# Side-chain replacements in a minibinder for a thioredoxin-like protein

The target, a thioredoxin-like fold domain-containing protein from Pseudomonadota: MNRRTFVVAGLLVGSMRLPAQAASALEVIYIGGSDCQPCKAWKNKYKAQWLASAEYRQVTWIEVEPPKLKEAYQERFWPGDLKPILDQLPRKSGTPRFLVVLDGKVVANELGVSHWTRIVEVLRKQLA

The starting 63-residue minibinder: LRFRFRGRRYRAYVDEDDDNVFYFYDEDNDSVFYVEADEAARRRIARRDRRAARRALRRFFRQ

This is the structural model for those sequences.
């Protein structure tokens, strides 16, 4: 006499989904070019440290880096949802450029490798 | 072509493929930007004319 009984535990652990609360969106945008030597210098000096940082883990990091630095501000290389941010820029040339964007508004705009540390300072204030 | 403009050190150079493009390298903040237009300015920069480079940079910053 063989009897098999299936016991179905009907408990779903789905209660851990909560409605997302509205939160500030904090983005950091890198604008560069694959042929841009200062962009390579920034990557060599700061990028590994940045990707390992606490600040990096708390923001959305976006790279706009076409093959030529002269293309860096052309709309076709920008994600479609970031075109309003491109439109905010007073000058559409210069690489590497770093933007901090809070809720769709540019709150920091730094050009050049030597100005990267200003971005980290801005992020620390925003995340404090 | 090296020069100073408003207290900053720049190098200017031309795009080898595009007759309407040249570049300014800012030696003080370590950045590059491109400038379109003025083929006469581009030719003068290619011939190492510092005054032409300064004029082009002045015009670019007025935009």
């Amino acid at each position: 006499m063989n009897r098999r009984t299936f016991v179905v535990a009907g408990l779903l652990v789905g209660s851990m989904r909560l409605p997302a609360q509205a939160a500030s969106a904090l983005e950091v945008i890198y604008i560069g070019g694959s042929d841009c030597q200062p962009c390579k210098a920034w990557k060599n000096k700061y990028k590994a440290q940045w990707l390992a940082s606490a600040e990096y883990r708390q923001v959305t990091w976006i790279e706009v880096e076409p093959p030529k630095l002269k293309e860096a501000y052309q709309e076709r290389f920008w994600p479609g949802d970031l075109k309003p941010i491109l439109d905010q820029l007073p000058r559409k040339s210069g690489t590497p450029r770093f933007l901090v964007v809070l809720d769709g508004k540019v709150v920091a705009n730094e050009l050049g490798v030597s100005h990267w540390t200003r971005i980290v300072e801005v992020l620390r204030k925003q995340l404090a | 072509l090296r020069f100073r403009f408003r207290g900053r050190r720049y190098r200017a150079y031309v795009d080898e493929d595009d007759d309407n493009v040249f570049y300014f390298y800012d030696e003080d903040n370590d950045s590059v930007f491109y400038v379109e237009a003025d083929e006469a300015a581009r030719r003068r920069i290619a011939r190492r004319d510092r005054r032409a480079a300064r004029r082009a940079l002045r015009r670019f910053f007025r935009q």

The target's site includes helical Pro38, Leu69 and Lys70, the loop from Pro90 to Pro96, and Leu111 through His115. All structures and binding outcomes here are computed, not measured.

Each variant is compared with the working design, the best so far. Replaced residues are the binder's, and the partners they touch are the target's.

## 1. Phe60Trp and Gln63Met

Phe60, in the second helix, packs against Arg91 and Ser93; terminal Gln63 grazes Arg91. Is this variant predicted to bind more strongly?

Result: No, more weakly. Trp60 keeps Arg91 but loses Ser93, while Met63 still grazes Arg91. The larger ring may fit poorly, though neither replacement is isolated.

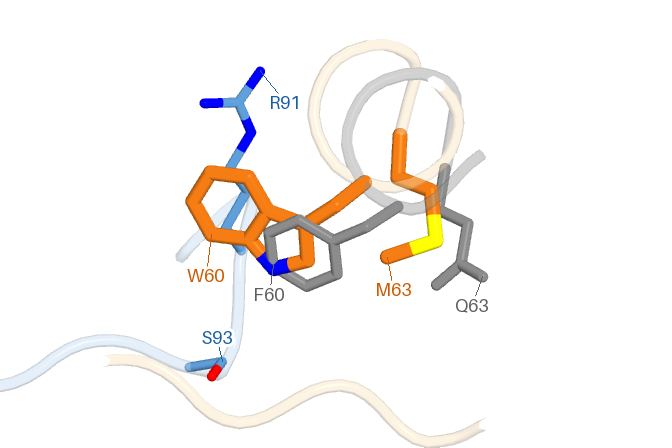
Phe60Trp and Gln63Met by Arg91 and Ser93, with old side chains gray, new ones orange and target residues blue. The close-ups each come from a single predicted structure, whose polar contacts are dashed; a bond that most other predictions lack is treated as absent in the text.

## 2. Asp30Asn

Asp30, on the fourth strand, rests against Pro38 and Val113 and pairs backbones with Val113. Does the modelled binder become less sticky?

Result: No, about equally sticky. Asn30 keeps these contacts, suggesting that the charge is dispensable.

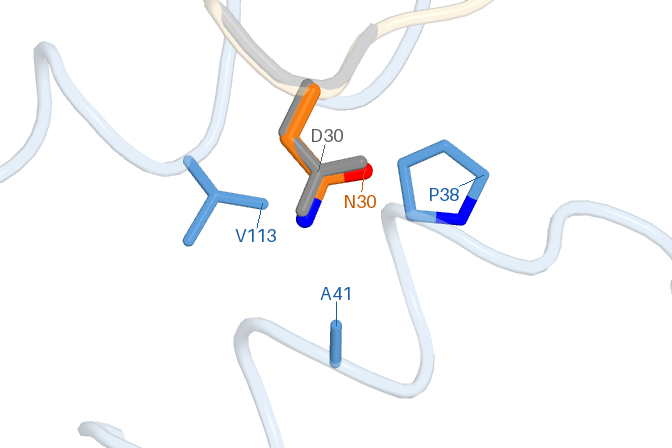
Asp30Asn near Pro38, Ala41 and Val113.

## 3. Tyr23Met and Asn29Thr

Tyr23, on the third strand, lies against Leu69. Loop residue Asn29 hydrogen-bonds to Leu111's backbone and pairs backbones with Val113 and Ser114. Does this variant cost any predicted binding?

Result: Yes, binding is lost. Met23 still meets Leu69; Thr29 drops the Leu111 bond and touches His115. Methionine may cover Leu69 less well than a ring, but either replacement could be responsible.

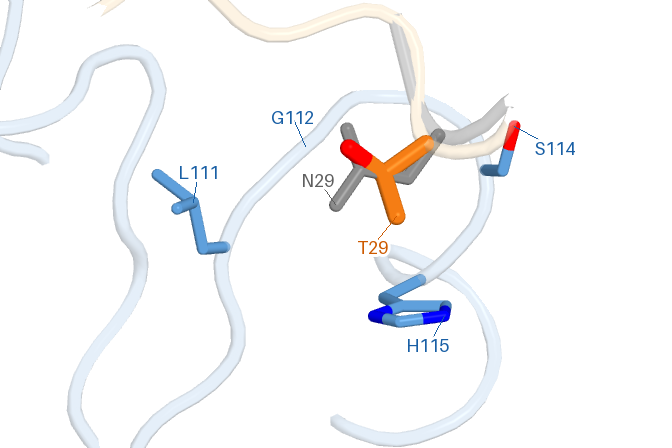
Asn29Thr near Leu111, Ser114 and His115.

## 4. Phe61Asp

Phe61, in the second helix, only brushes Arg91. Does this replacement affect predicted binding?

Result: It doesn't appear to. Asp61 stays peripheral and forms no salt bridge with Arg91, which may explain the indifference.

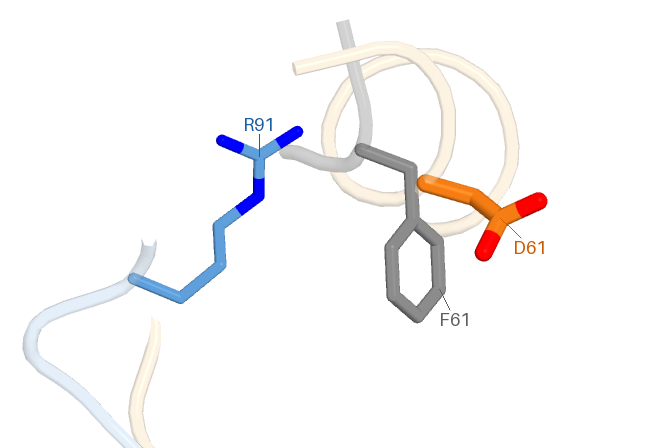
Phe61Asp beside Arg91.

## 5. Asp28Gln

Loop residue Asp28 makes glancing contact with Ser114. Does the variant lose or gain predicted affinity?

Result: Neither. Gln28 is just as marginal, so this side chain probably contributes little.

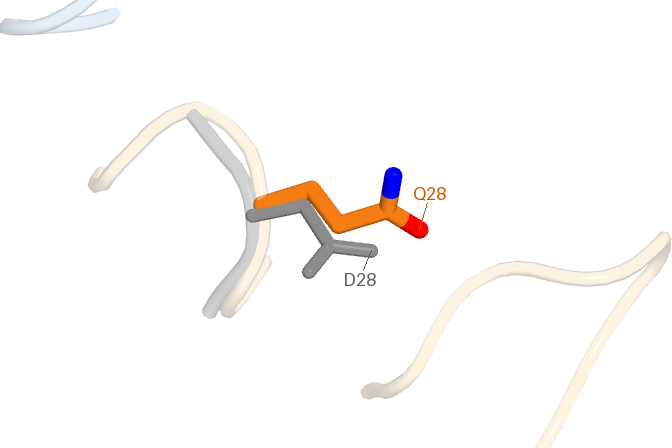
Asp28Gln, with no target residue close enough to be drawn.

## 6. Tyr23Trp and Phe33Met

Tyr23 contacts Leu69, and Phe33, on the fourth strand, covers Ser93 and Gly94. Can this pair be regarded as beneficial for modelled binding?

Result: No, it is detrimental. Trp23 reaches Lys70 too, while Met33 trades Ser93 for Leu111. The binder's Asp18 loses its salt bridge to Lys70, possibly disturbed by the bulky tryptophan.

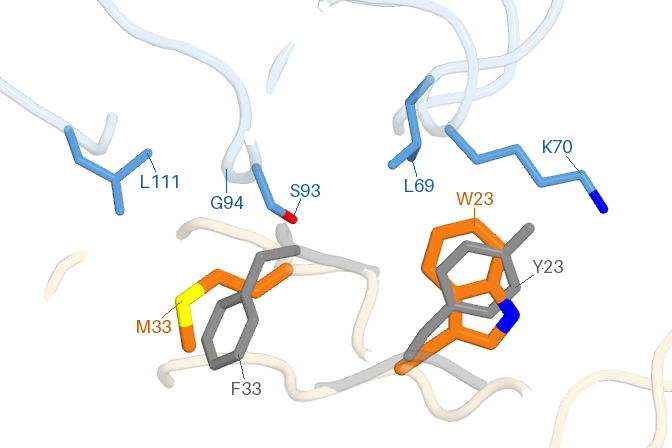
Tyr23Trp and Phe33Met with Leu69, Lys70, Ser93, Gly94 and Leu111.

## 7. Val21Thr and Tyr23Arg

On the third strand, Val21 leans on Lys70 and Tyr23 on Leu69. Is this variant a stronger predicted binder?

Result: No, weaker. Thr21 has no steady contact, although Arg23 keeps Leu69 and bonds to Asp35 through both charge and backbone. The new salt bridge apparently cannot offset making this patch more polar.

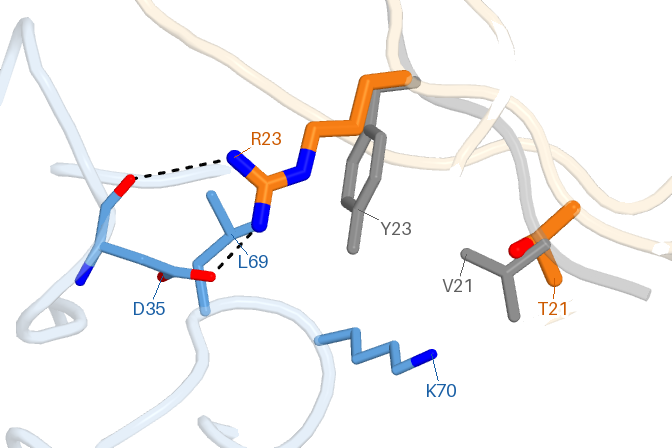
Val21Thr and Tyr23Arg near Asp35, Leu69 and Lys70.

## 8. Tyr25Phe and Ser31Asn

Tyr25, on the third strand, sits against Pro38; Ser31, on the fourth, meets Leu111. Is the binder expected to become less sticky?

Result: Yes, less sticky. Phe25 keeps Pro38 and Asn31 adds Gly112, but the binder's Asn29 loses its backbone pairing with Ser114. A larger residue 31 may strain that pairing, or the tyrosine hydroxyl may matter.

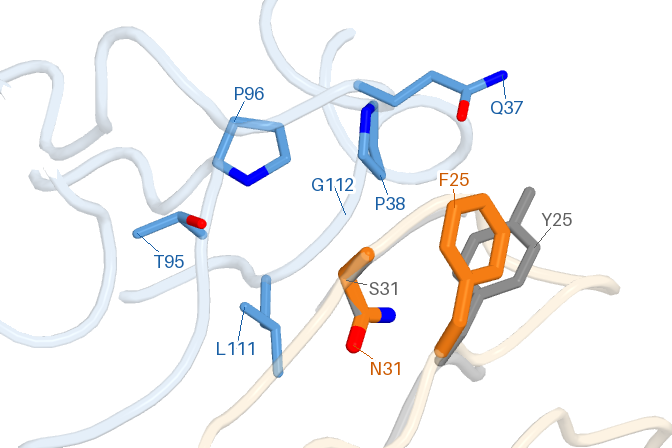
Tyr25Phe and Ser31Asn near Pro38, Leu111 and Gly112.

## 9. Asn29Ala and Phe33Leu

Asn29 bonds to the backbones of Leu111, Val113 and Ser114; Phe33 lies over Ser93 and Gly94. Do these replacements cost anything in predicted binding?

Result: No, binding improves, and both enter the working design. Ala29 gives up Leu111 but keeps the backbone pairing, and the binder's Asp28 gains a backbone hydrogen bond to Ser114. Leu33 only skims the target. Alanine may let the loop settle closer, though the credit cannot be divided.

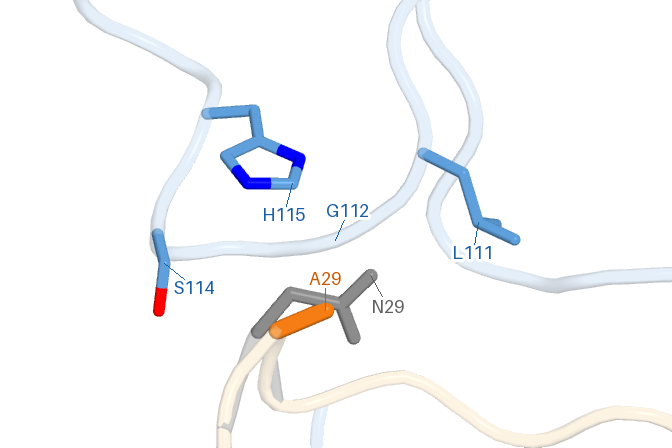
Asn29Ala near Leu111, Ser114 and His115.

## 10. Tyr34Arg and Gln63Met

Tyr34, on the fourth strand, packs against Lys70 and Ser93, with a backbone hydrogen bond to Ser93. Gln63 grazes Arg91. Does the pair affect computed binding?

Result: Apparently not. Arg34 keeps Lys70 and the hydrogen bond, and Met63 remains marginal. Arginine's long stem may partly substitute for the ring.

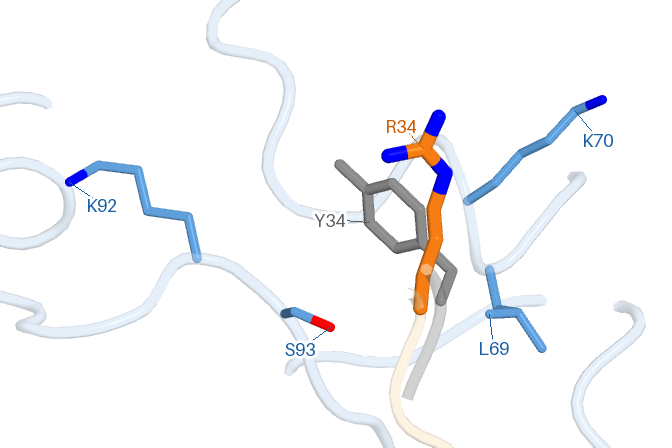
Tyr34Arg near Leu69, Lys70 and Ser93.

## 11. Tyr34Phe and Phe60Leu

Tyr34 touches Lys70 and Ser93, and Phe60 touches Arg91 and Ser93. Is predicted affinity lost or gained?

Result: It is gained, and both replacements are kept. Phe34 adds Leu69, plausibly a good partner for a fully nonpolar ring. Leu60 has no steady contact, but the binder's Leu33 settles onto Arg91, Ser93 and Gly94. Either replacement could contribute.

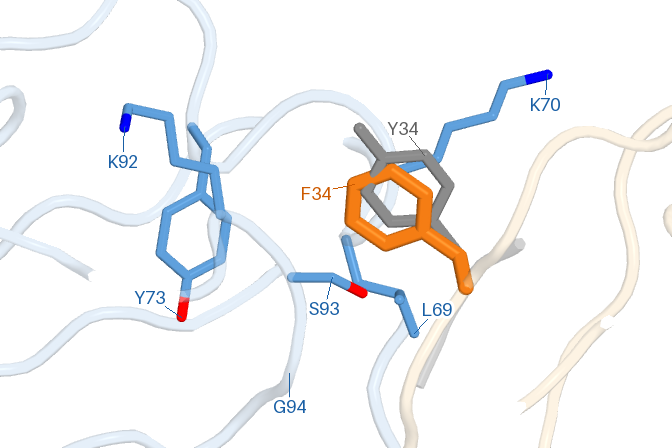
Tyr34Phe near Leu69, Lys70, Tyr73 and Ser93.

## 12. Phe34Glu

Phe34 lies against Leu69, Lys70 and Ser93. Is glutamate predicted to be beneficial here?

Result: No, it is detrimental. Glu34 retains Lys70 and the backbone bond to Ser93 but forms no salt bridge. Its other packing disappears, as does much of binder Leu33's. A short, acidic side chain probably offers too little nonpolar surface.

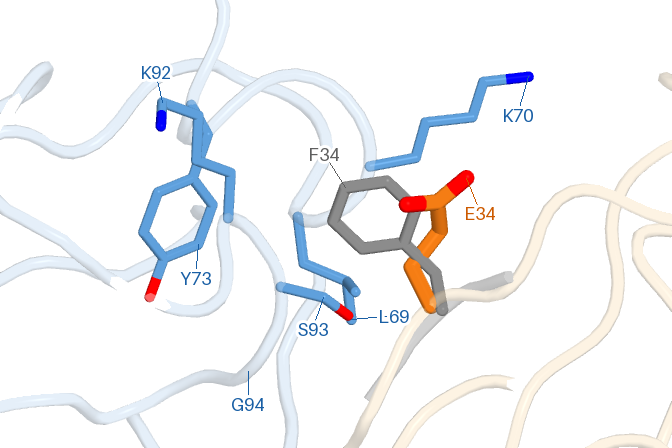
Phe34Glu near Leu69, Lys70, Tyr73 and Ser93.

## 13. Asp15Glu

Loop residue Asp15 forms a salt bridge with Lys70. Does the longer acid make a stronger predicted binder?

Result: No, a weaker one. Glu15 loses steady contact, although the binder's Asp18 picks up a bridge to Lys70. The extra methylene likely misplaces the charge.

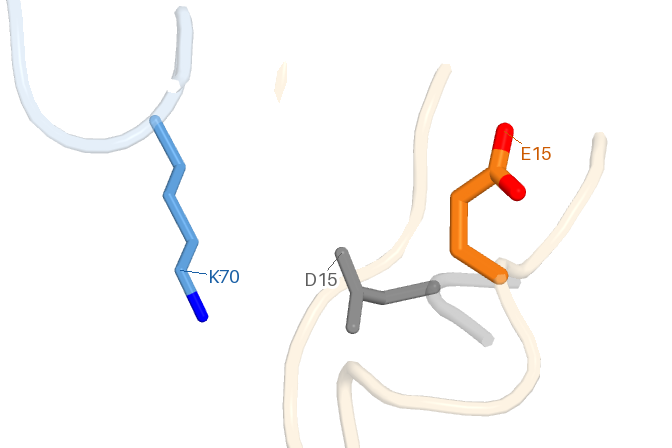
Asp15Glu and Lys70.

## 14. Leu33Tyr

Leu33 touches Arg91, Ser93, Gly94 and Leu111. Does the modelled binder become less sticky?

Result: No, stickier, and Tyr33 joins the working design. It keeps the same partners, and its flat ring may cover the loop more fully. The binder's Asp18 and Val21 also regain Lys70, while Leu60 makes a backbone hydrogen bond to Arg91.

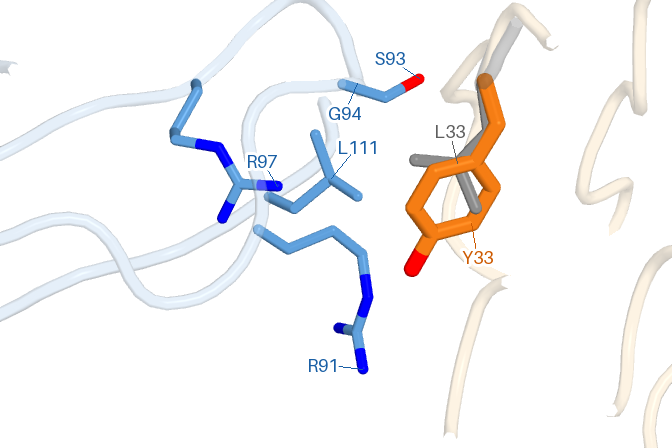
Leu33Tyr with Arg91, Ser93, Gly94, Arg97 and Leu111.

## 15. Arg42Tyr and Phe61Leu

Arg42, in the first helix, has no steady target contact. Phe61 now packs against Arg91 and makes a backbone hydrogen bond to it. Is there a cost in predicted binding?

Result: No, there is a gain, and both are carried forward. Tyr42 stays off the interface, and Leu61 keeps only the hydrogen bond. The contacts do not explain the improvement.

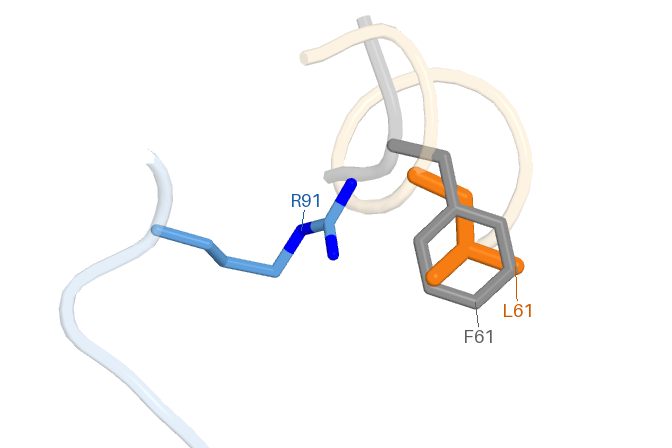
Phe61Leu beside Arg91.

## 16. Tyr25Phe and Ser31Lys

Tyr25 rests on Pro38 and Ser31 on Leu111. Does this pair affect predicted binding?

Result: It seems to: binding weakens. Phe25 keeps Pro38 and Lys31 adds Gly112, but the binder's Asp28 and Ala29 lose their bonds to Ser114. Crowding at 31 is again plausible, though Tyr25Phe is common to both variants.

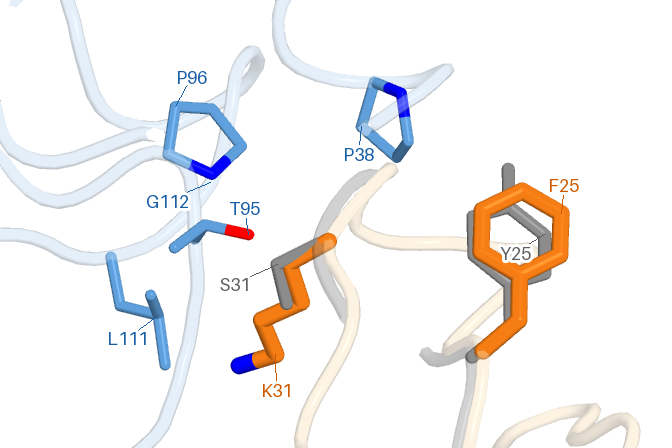
Tyr25Phe and Ser31Lys near Pro38, Leu111 and Gly112.

## 17. Val32Gln

Val32, on the fourth strand, packs against Pro38 and Leu69 and pairs backbones with Thr95. Does the variant lose or gain predicted affinity?

Result: It loses a great deal. Gln32 keeps those contacts and even hydrogen-bonds to Gln37's backbone. Putting a polar amide between nonpolar partners is probably costly, and valine also suits a strand better.

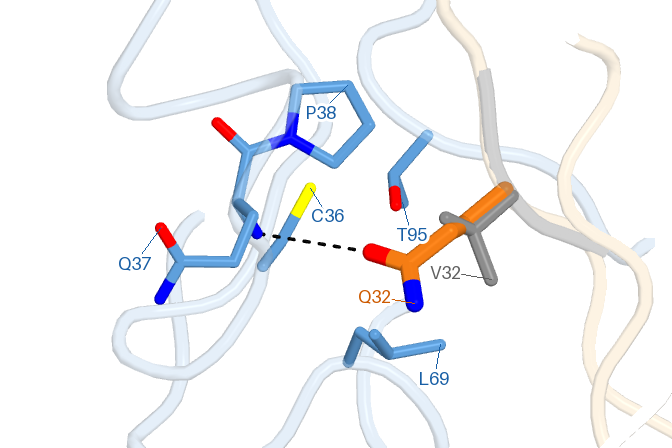
Val32Gln among Gln37, Pro38, Leu69 and Thr95.

## 18. Leu60Phe

Leu60 now packs against Arg91 and makes a backbone hydrogen bond to it. Is restoring phenylalanine beneficial for predicted binding?

Result: No, it is inconsequential, so leucine stays. Phe60 adds Ser93, while the binder's Val21 loses Lys70. This hints that Tyr34Phe drove the gain in variant 11, although the surrounding residues have since changed.

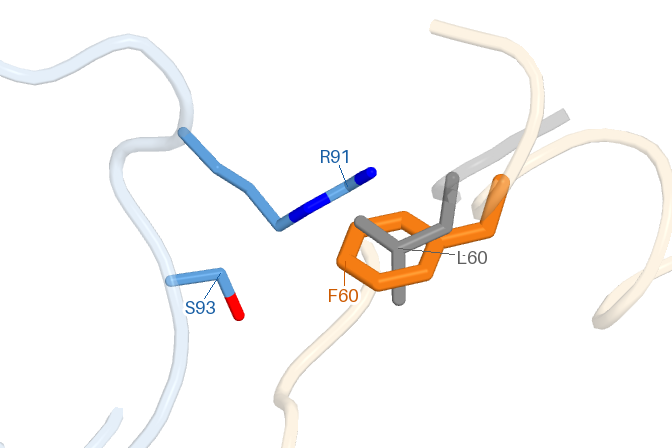
Leu60Phe beside Arg91 and Ser93.

## 19. Val21Asn and Ala29Met

Val21 touches Lys70, and Ala29 pairs backbones with Val113 and Ser114. Is this variant expected to bind more strongly?

Result: No, more weakly. Met29 adds Leu111 and His115, but Asn21 loses Lys70, and the binder's Phe34 loses Leu69, Tyr73 and Ser93 packing. As with threonine, polarity at 21 may be the problem, though it is not isolated.

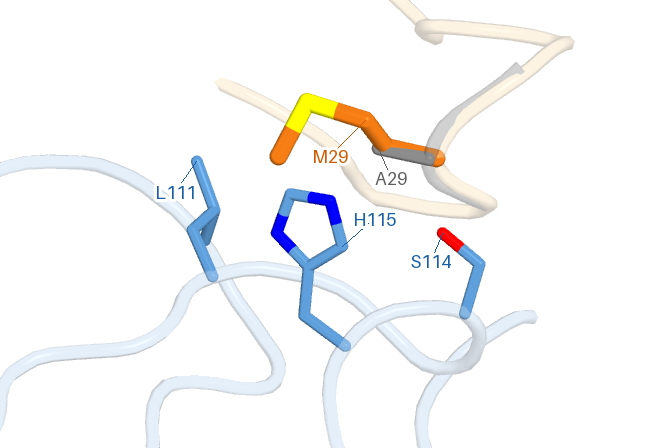
Ala29Met near Leu111, Ser114 and His115.

## The resulting design

The best design is variant 15, which differs from the start by Asn29Ala, Phe33Tyr, Tyr34Phe, Arg42Tyr, Phe60Leu and Phe61Leu. It is predicted to bind far better, with a confidently modelled interface.

Its sequence: LRFRFRGRRYRAYVDEDDDNVFYFYDEDADSVYFVEADEAAYRRIARRDRRAARRALRRLLRQ

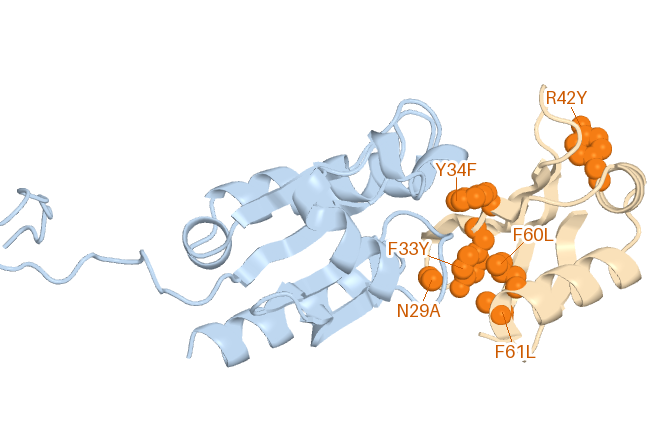
The final complex, with the target pale blue, the binder pale orange and side chains that differ from the start as orange spheres.

## What this target wants

The predictions favor a binder whose residues 29 to 34 make backbone hydrogen bonds to the target's Ser93, Thr95, Val113 and Ser114. Along this stretch they favor nonpolar valine at 32 against Pro38 and Leu69, tyrosine at 33 over the Arg91–Gly94 loop, and phenylalanine at 34 against Leu69 and Lys70. Aspartates at 15 and 18 meet the charge of Lys70.

Evidence from paired replacements also supports Val21, Tyr23, Tyr25 and small residues at 29 and 31. Binder positions 28, 30 and 61 appear more tolerant, and 60 accepts leucine or phenylalanine.

The predictions argue most strongly against glutamine at 32, and also against glutamate at 15 or 34. An added hydrogen bond or salt bridge does not appear to repay making a nonpolar contact polar.